Researcher: What surface of the target does the binder cover? The target is a bacterial TfoX/Sxy family protein, and the binder is a 63-residue minibinder.

Target: MRVSSKFKGSRFKVSAQKAPSLVMNKKDESFKDFVLDQLRELDDIDARRMFGGFGLYRDETFFGIIHKDRVYFKIDDSTVGEYRKRRMRPFRPNAKQTLKSYYQVPLEVLEDTERLGEWAAQAISCQKKIRNSTRRNKL

Starting binder: QELTLIERLIIDIKELLKKIKNPKKRAEMKKKMEELAANADYDDEIDFDKFVQLLYEVQDAAQ

Modeller: It covers a patch of loops and strands. The binder's first and third helices meet the target's nonpolar Met50, Phe51, Phe62 and Leu99, bordered by polar residues such as Arg48, Lys74 and Gln127. All the structures and effects here come from a structural model, so they are plausible predictions that no measurement has confirmed.

Researcher: The first round makes two swaps in the binder, E2Y/Y56W. What happens?

Modeller: The pair scores far below the starting design, which remains the current lead. Binder Glu2 only grazes target Lys96, while Tyr56, in the third helix, lies against the target's Arg48, Tyr57 and Glu60. The variant cannot be placed reliably on the target. Tryptophan may be too bulky there, but neither swap can be blamed alone.

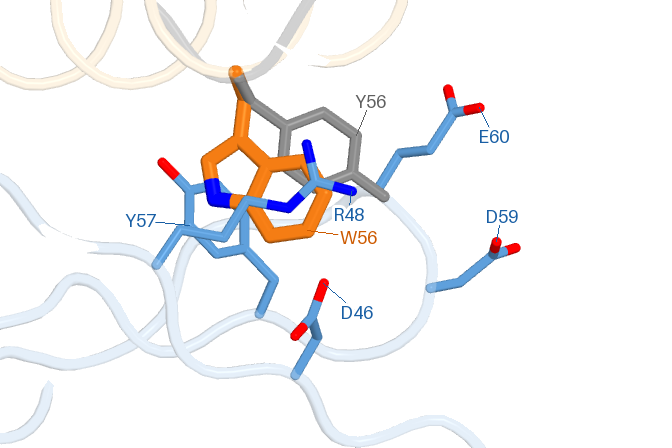
Y56W, laid onto the earlier pose near target Arg48, Tyr57 and Glu60, with the old side chain gray, the new one orange and target residues blue. Dashes in these pictures mark polar contacts in a single prediction; the text follows the consensus of the predictions, so the two can differ.

Researcher: What about L5F/E45D?

Modeller: It is predicted to diminish binding. In the first helix, Phe5 keeps leucine's contacts with the target's Phe51, Pro93 and Leu99 and adds Phe91. In the third, the shorter Asp45 retains the hydrogen bonds to target Lys100 and Ser101 but no longer nestles against Lys100. Binder Phe48 also loses target Phe51, so one swap or both may disturb the fit.

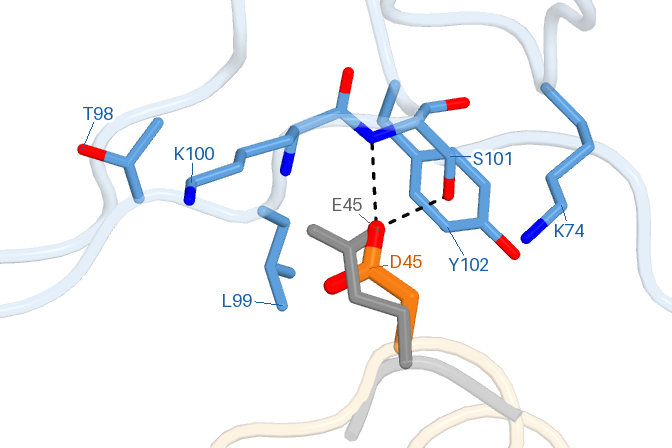
E45D beside target Leu99, Lys100 and Ser101.

Researcher: How does L9F/D60K fare?

Modeller: The predicted effect is strongly negative. Position 9, in the first helix, trades target Phe51 for Met50. In the third helix, Asp60 forms a salt bridge with target Arg48, whereas Lys60 finds no lasting partner. Reversing that charge is a plausible cost, though the larger ring at 9 could contribute.

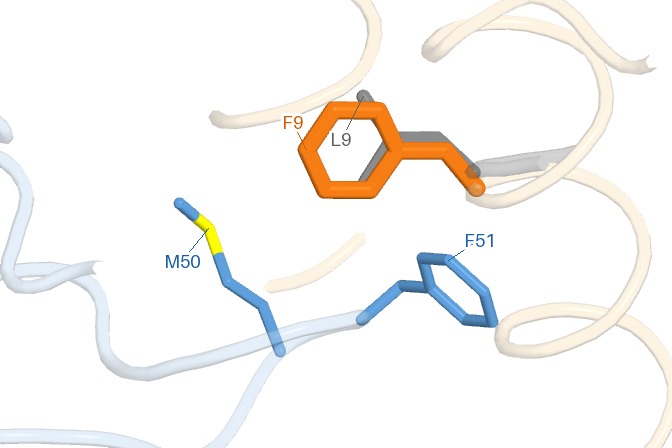
L9F with target Met50 and Phe51.

Researcher: And D60Q alone?

Modeller: That is predicted to bind more weakly than the current lead. The salt bridge to target Arg48 becomes a neutral hydrogen bond, and binder Asp49, Gln53 and Tyr56 lose hydrogen bonds too. This suggests the negative charge itself is useful.

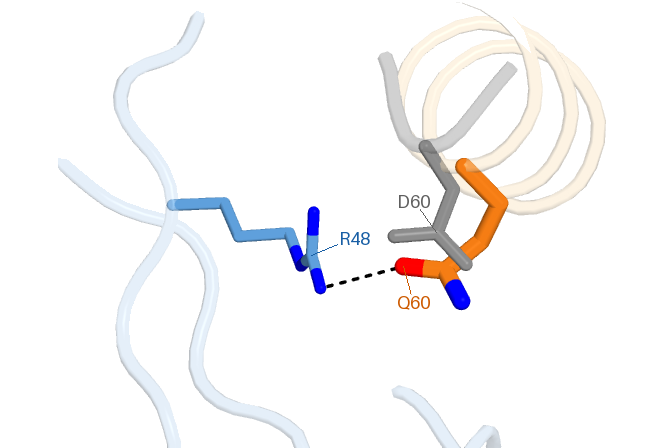
D60Q next to target Arg48.

Researcher: What does F48L do?

Modeller: The calculation heavily disfavors it. Binder Phe48, in the third helix, sits among the target's Phe51, Phe62, Ile65, Leu99 and Tyr102. Leucine reaches only Leu99, and the binder settles into a different position. A smaller aliphatic side chain apparently cannot fill this largely aromatic hollow.

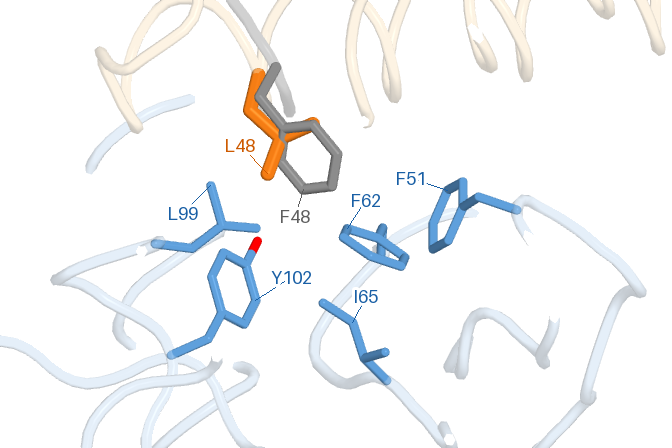
F48L among target Phe51, Phe62, Ile65, Leu99 and Tyr102.

Researcher: Next door, what about D49H?

Modeller: It is predicted to boost binding, and it becomes the current lead. Histidine gives up aspartate's salt bridge to target Lys74, keeps the hydrogen bonds to Tyr102 and Gln127, and lays its ring against Phe62 and Tyr102. Combining polar bonds with more surface contact may be the advantage. Elsewhere, binder Leu3 gains a backbone hydrogen bond to target Asn94 and Leu5 reaches Phe91, though Phe48 loses Ile65 and Tyr102.

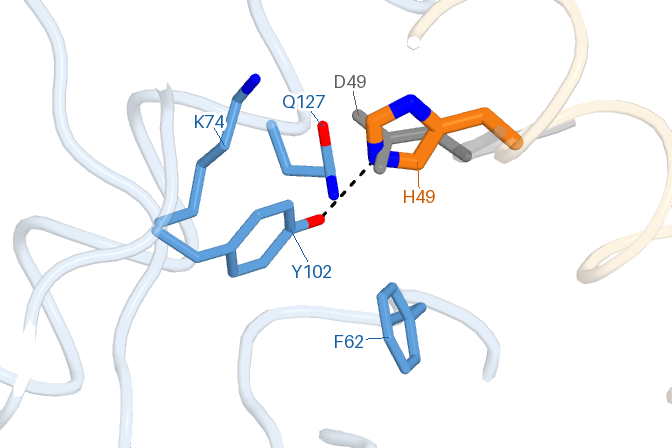
D49H with target Phe62, Lys74, Tyr102 and Gln127.

Researcher: From there, how does H49E/Y56R compare?

Modeller: It scores about level, so the current lead keeps His49 and Tyr56. Glu49 restores the bridge to target Lys74 while still touching Phe62 and bonding to Tyr102 and Gln127. Arg56 covers the same target residues as tyrosine and bonds to the backbone of Asp59, but brings positive charge near Arg48. The swaps could both be neutral, or could offset each other.

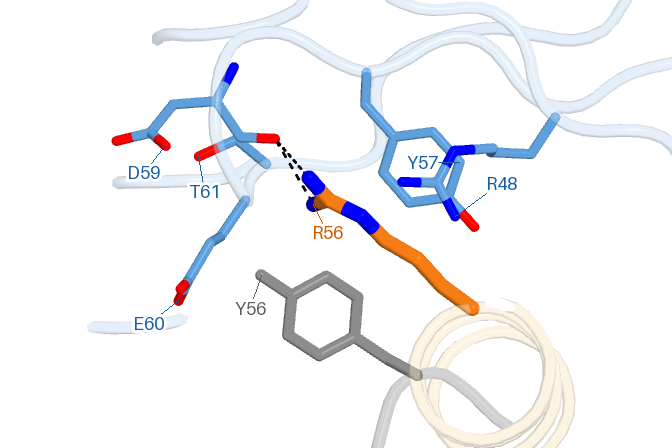
Y56R near target Arg48, Tyr57, Asp59 and Glu60.

Researcher: What is the effect of D43Q?

Modeller: Predicted binding is essentially unchanged, and Asp43 stays. This binder loop residue brushes target Gln97, and glutamine brushes Lys96 as well. Such marginal contact probably leaves its charge with little influence.

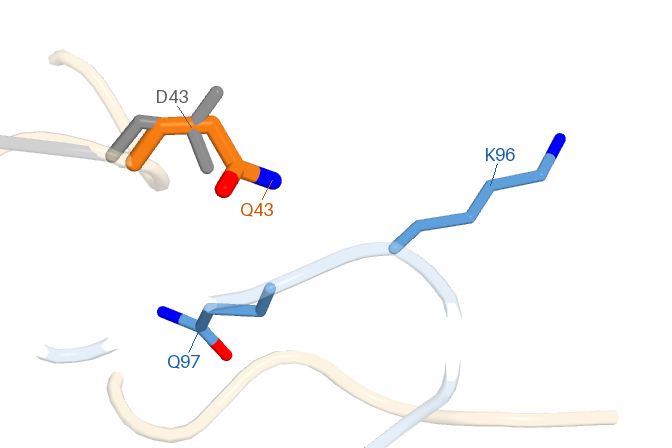
D43Q near target Lys96 and Gln97.

Researcher: And T4L?

Modeller: The calculation shows no real preference, so Thr4 stays. In the binder's opening loop, threonine skims target Asn94 and Gln97, while leucine rests against Lys96 and Gln97. Binder Leu5 meanwhile loses packing with Phe91 and Gln97, which may cancel the gain.

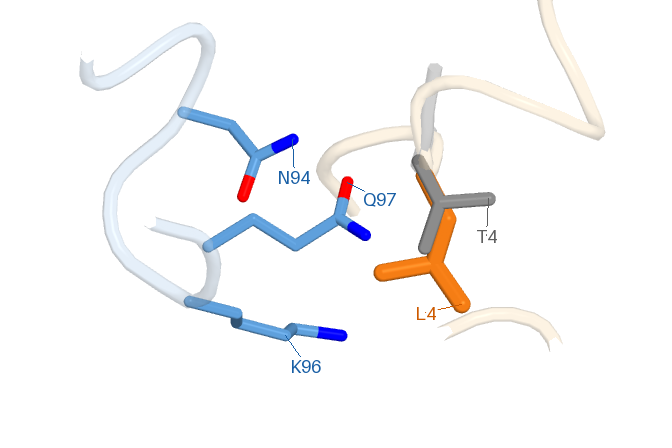
T4L with target Asn94, Lys96 and Gln97.

Researcher: What comes of D12E/Q59R?

Modeller: Together they are predicted to bind much more weakly. In the first helix, Glu12 keeps aspartate's hydrogen bond to the backbone of target Phe51. In the third, Arg59 still bonds to the backbone of target Arg49 but loses glutamine's packing and hydrogen bond with Arg48. A positive charge beside those arginines is a suspect, though this round cannot separate the swaps.

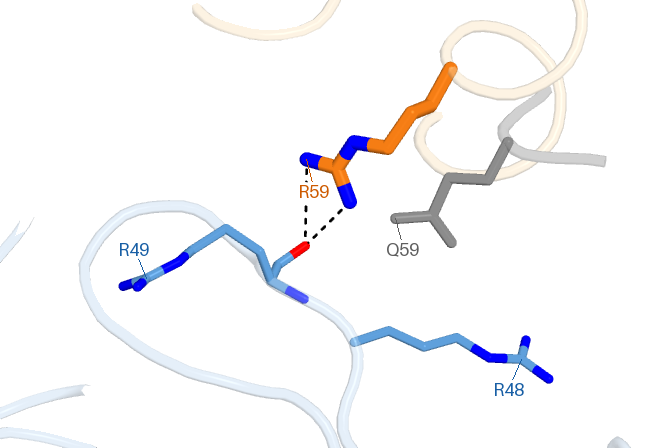
Q59R beside target Arg48 and Arg49.

Researcher: How about L5Y/R8L?

Modeller: It scores far below the current lead. Binder Leu5 fits among the target's Phe51, Phe91, Pro93 and Leu99, and Arg8 also leans on Phe51. With both replaced, no dependable bound arrangement emerges. Tyrosine may crowd that nonpolar site, or leucine may be a poor substitute for arginine's long side chain.

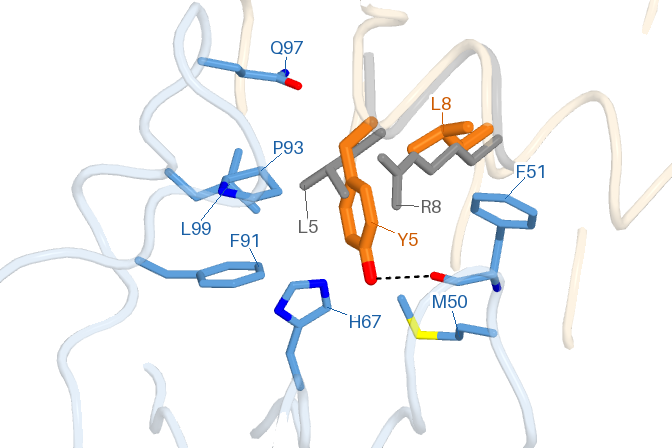
L5Y and R8L with target residues including Phe51, Phe91, Pro93 and Leu99.

Researcher: And L5W by itself?

Modeller: The predicted effect is negative. Tryptophan keeps target Phe91 and Pro93 and reaches Met50, but loses Phe51 and Leu99. Every aromatic tried at 5 has appeared in a lower-scoring design, which suggests leucine's size suits the site, although only this swap is tested alone.

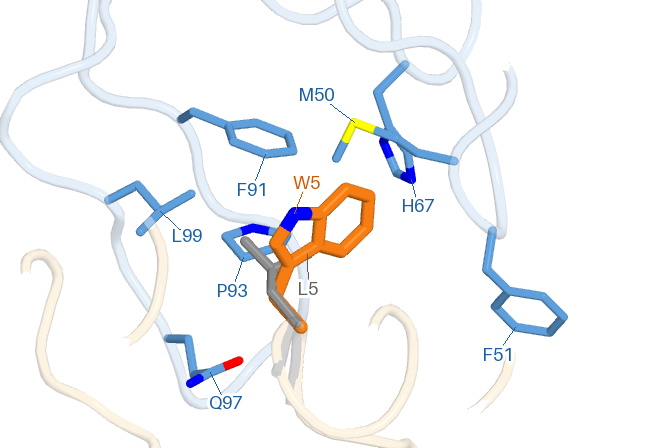
L5W among target Met50, Phe51, Phe91, Pro93 and Leu99.

Researcher: What does E2Y/Q53L give?

Modeller: It is disfavored by the calculation. Tyr2 keeps glutamate's contact with target Asn94 and adds Lys96. Gln53, in the third helix, only just reaches target Arg131, and leucine has no consistent partner. These contacts don't explain the drop. The binder does keep a defined pose with Tyr2, which casts some suspicion on Y56W in the first round.

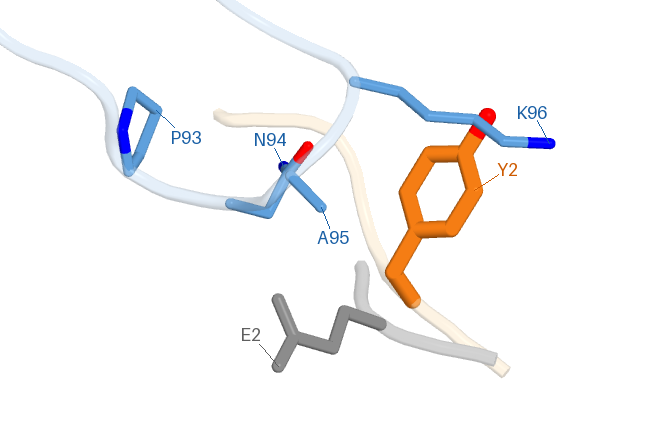
E2Y near target Asn94 and Lys96.

Researcher: What about D12E alone?

Modeller: It scores about the same as the current lead, which keeps Asp12. Either acid bonds to the backbone of target Phe51. Glutamate also touches Met50, while binder Leu5 loses Phe91. Since this swap is tolerated, Q59R is the likelier cause of the large drop when they are combined.

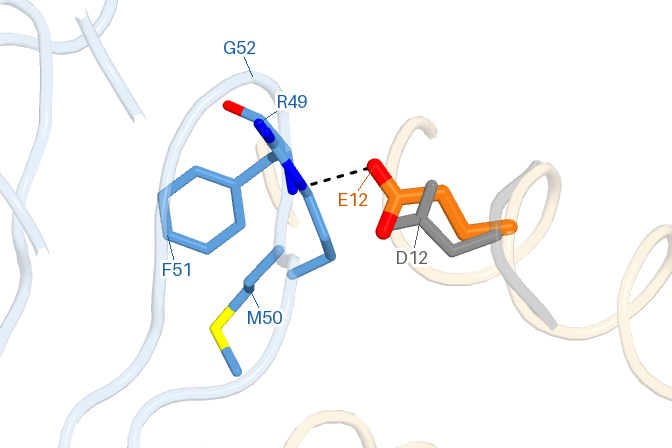
D12E beside target Met50 and Phe51.

Researcher: How does L9G turn out?

Modeller: It is predicted to diminish binding. Binder Leu9 covers target Met50 and Phe51, whereas glycine scarcely reaches Phe51. Binder Val52 and Leu55 pick up contact with that ring, apparently without making up the loss. Glycine may also loosen the first helix.

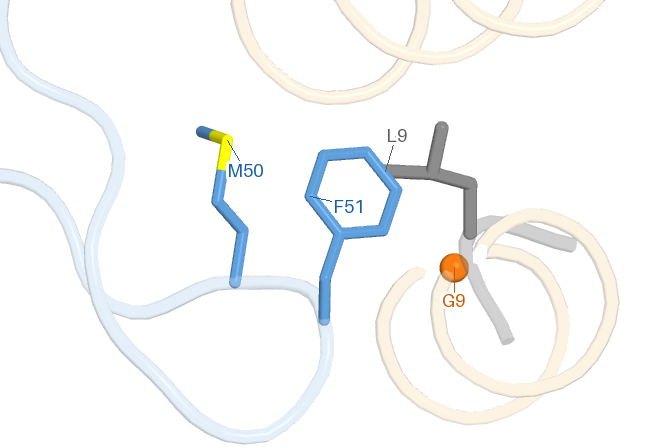
L9G with target Met50 and Phe51.

Researcher: What happens with E2P/L55H?

Modeller: The pair is predicted to bind more tightly, and both swaps join His49 in the current lead. Pro2 touches target Asn94, as glutamate does, and may stiffen the opening loop. His55, in the third helix, keeps leucine's contact with target Met50 and adds a hydrogen bond to the backbone of Arg49. Binder Gln59 loses its own bond to that backbone, and His49 loses target Phe62. Neither swap is tested alone, so the credit stays with the pair.

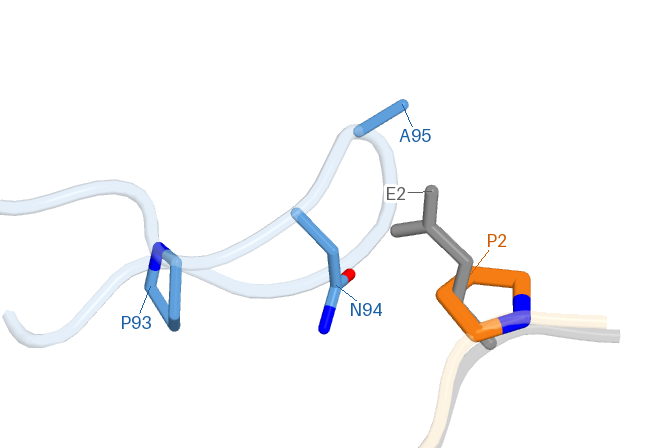
E2P near target Pro93, Asn94 and Ala95.

Researcher: On that background, what does L3M/Y56R do?

Modeller: The predicted effect is negligible, and neither swap is kept. Position 3 bonds to target Asn94 through its backbone, which methionine can do equally well. Arg56 again preserves tyrosine's contacts and bonds to the backbone of target Asp59, perhaps offsetting repulsion from Arg48.

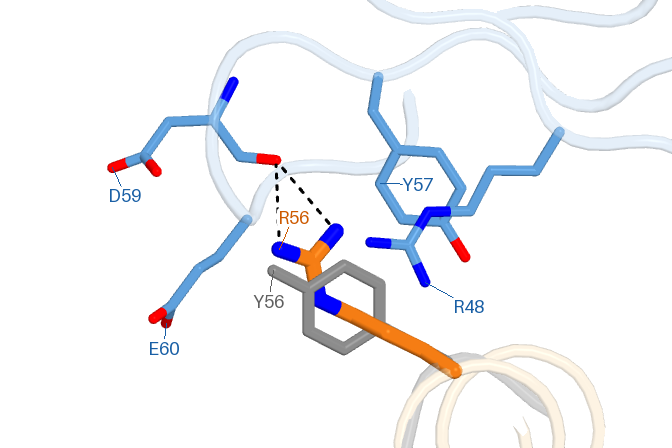
Y56R with target Arg48, Tyr57, Asp59 and Glu60.

Researcher: And L9P?

Modeller: The calculation strongly disfavors it. Leucine lies against target Met50 and Phe51, but with proline the model finds no trustworthy placement for the binder. Proline lacks the backbone NH that a helix relies on, so it probably distorts the helix carrying Leu5, Arg8 and Asp12.

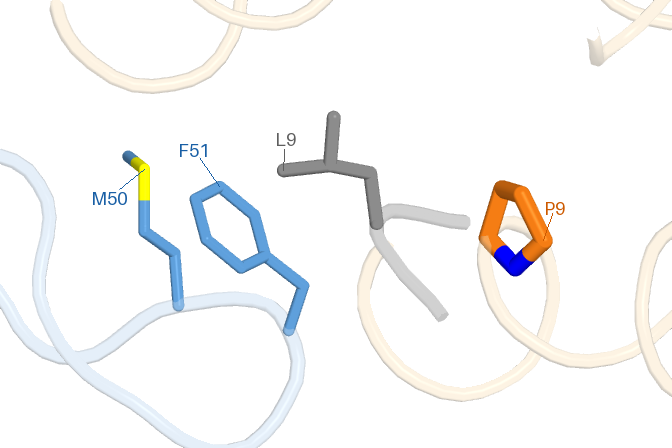
L9P, laid onto the earlier pose beside target Met50 and Phe51.

Researcher: What about Q59W?

Modeller: It scores on a par with the current lead, so Gln59 stays. Tryptophan loses the hydrogen bond to target Arg48 but still lies against it, and binder Val52 gains Met50. Both neutral side chains maintain contact with Arg48, which may matter more than the bond.

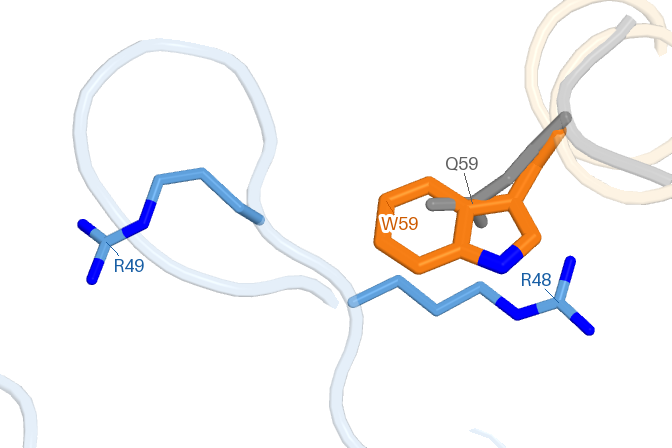
Q59W beside target Arg48 and Arg49.

Researcher: Which design comes out best overall?

Modeller: The one carrying E2P/D49H/L55H. It scores above the starting design, and its interface is predicted with confidence.

Final binder: QPLTLIERLIIDIKELLKKIKNPKKRAEMKKKMEELAANADYDDEIDFHKFVQLHYEVQDAAQ

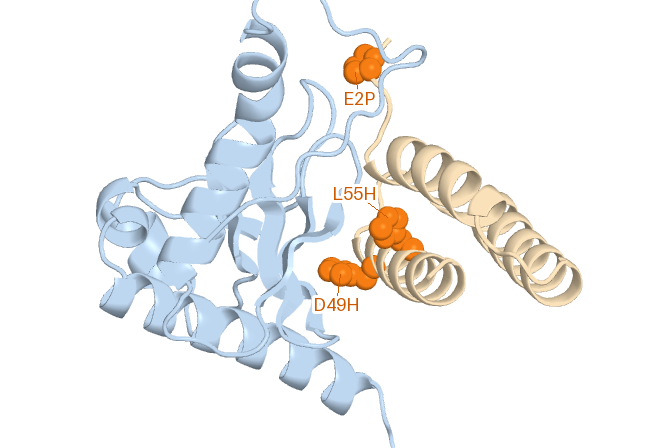
The whole final complex, with the target pale blue, the binder pale orange and side chains that differ from the start as orange spheres.

Researcher: So what does this target want from a binder?

Modeller: The predictions favor a well-fitted nonpolar center around the target's Met50, Phe51, Phe62 and Leu99. On the binder, that means an aromatic ring at 48 and leucines at 5 and 9, supported by Arg8 and Val52.

Around that center, they favor side chains that both touch the target and hydrogen-bond to it: His49 at target Tyr102 and Gln127, Glu45 at Leu99 to Ser101, and His55 at Arg49 and Met50, the last tested only with Pro2. Either acid at 12 serves the backbone of Phe51. Facing target Arg48, they favor a neutral residue at 59 and aspartate over glutamine at 60, although that salt bridge is not among the final design's contacts. Binder positions 3, 4 and 43 tolerate the swaps tried, and 56 appears to accept tyrosine or arginine.

The predictions argue against shrinking Phe48 to leucine, putting tryptophan at 5, or putting glycine or proline at 9. Less certainly, because the evidence comes from paired swaps, they also argue against other aromatics at 5, tryptophan at 56 and positive charge at 59 or 60.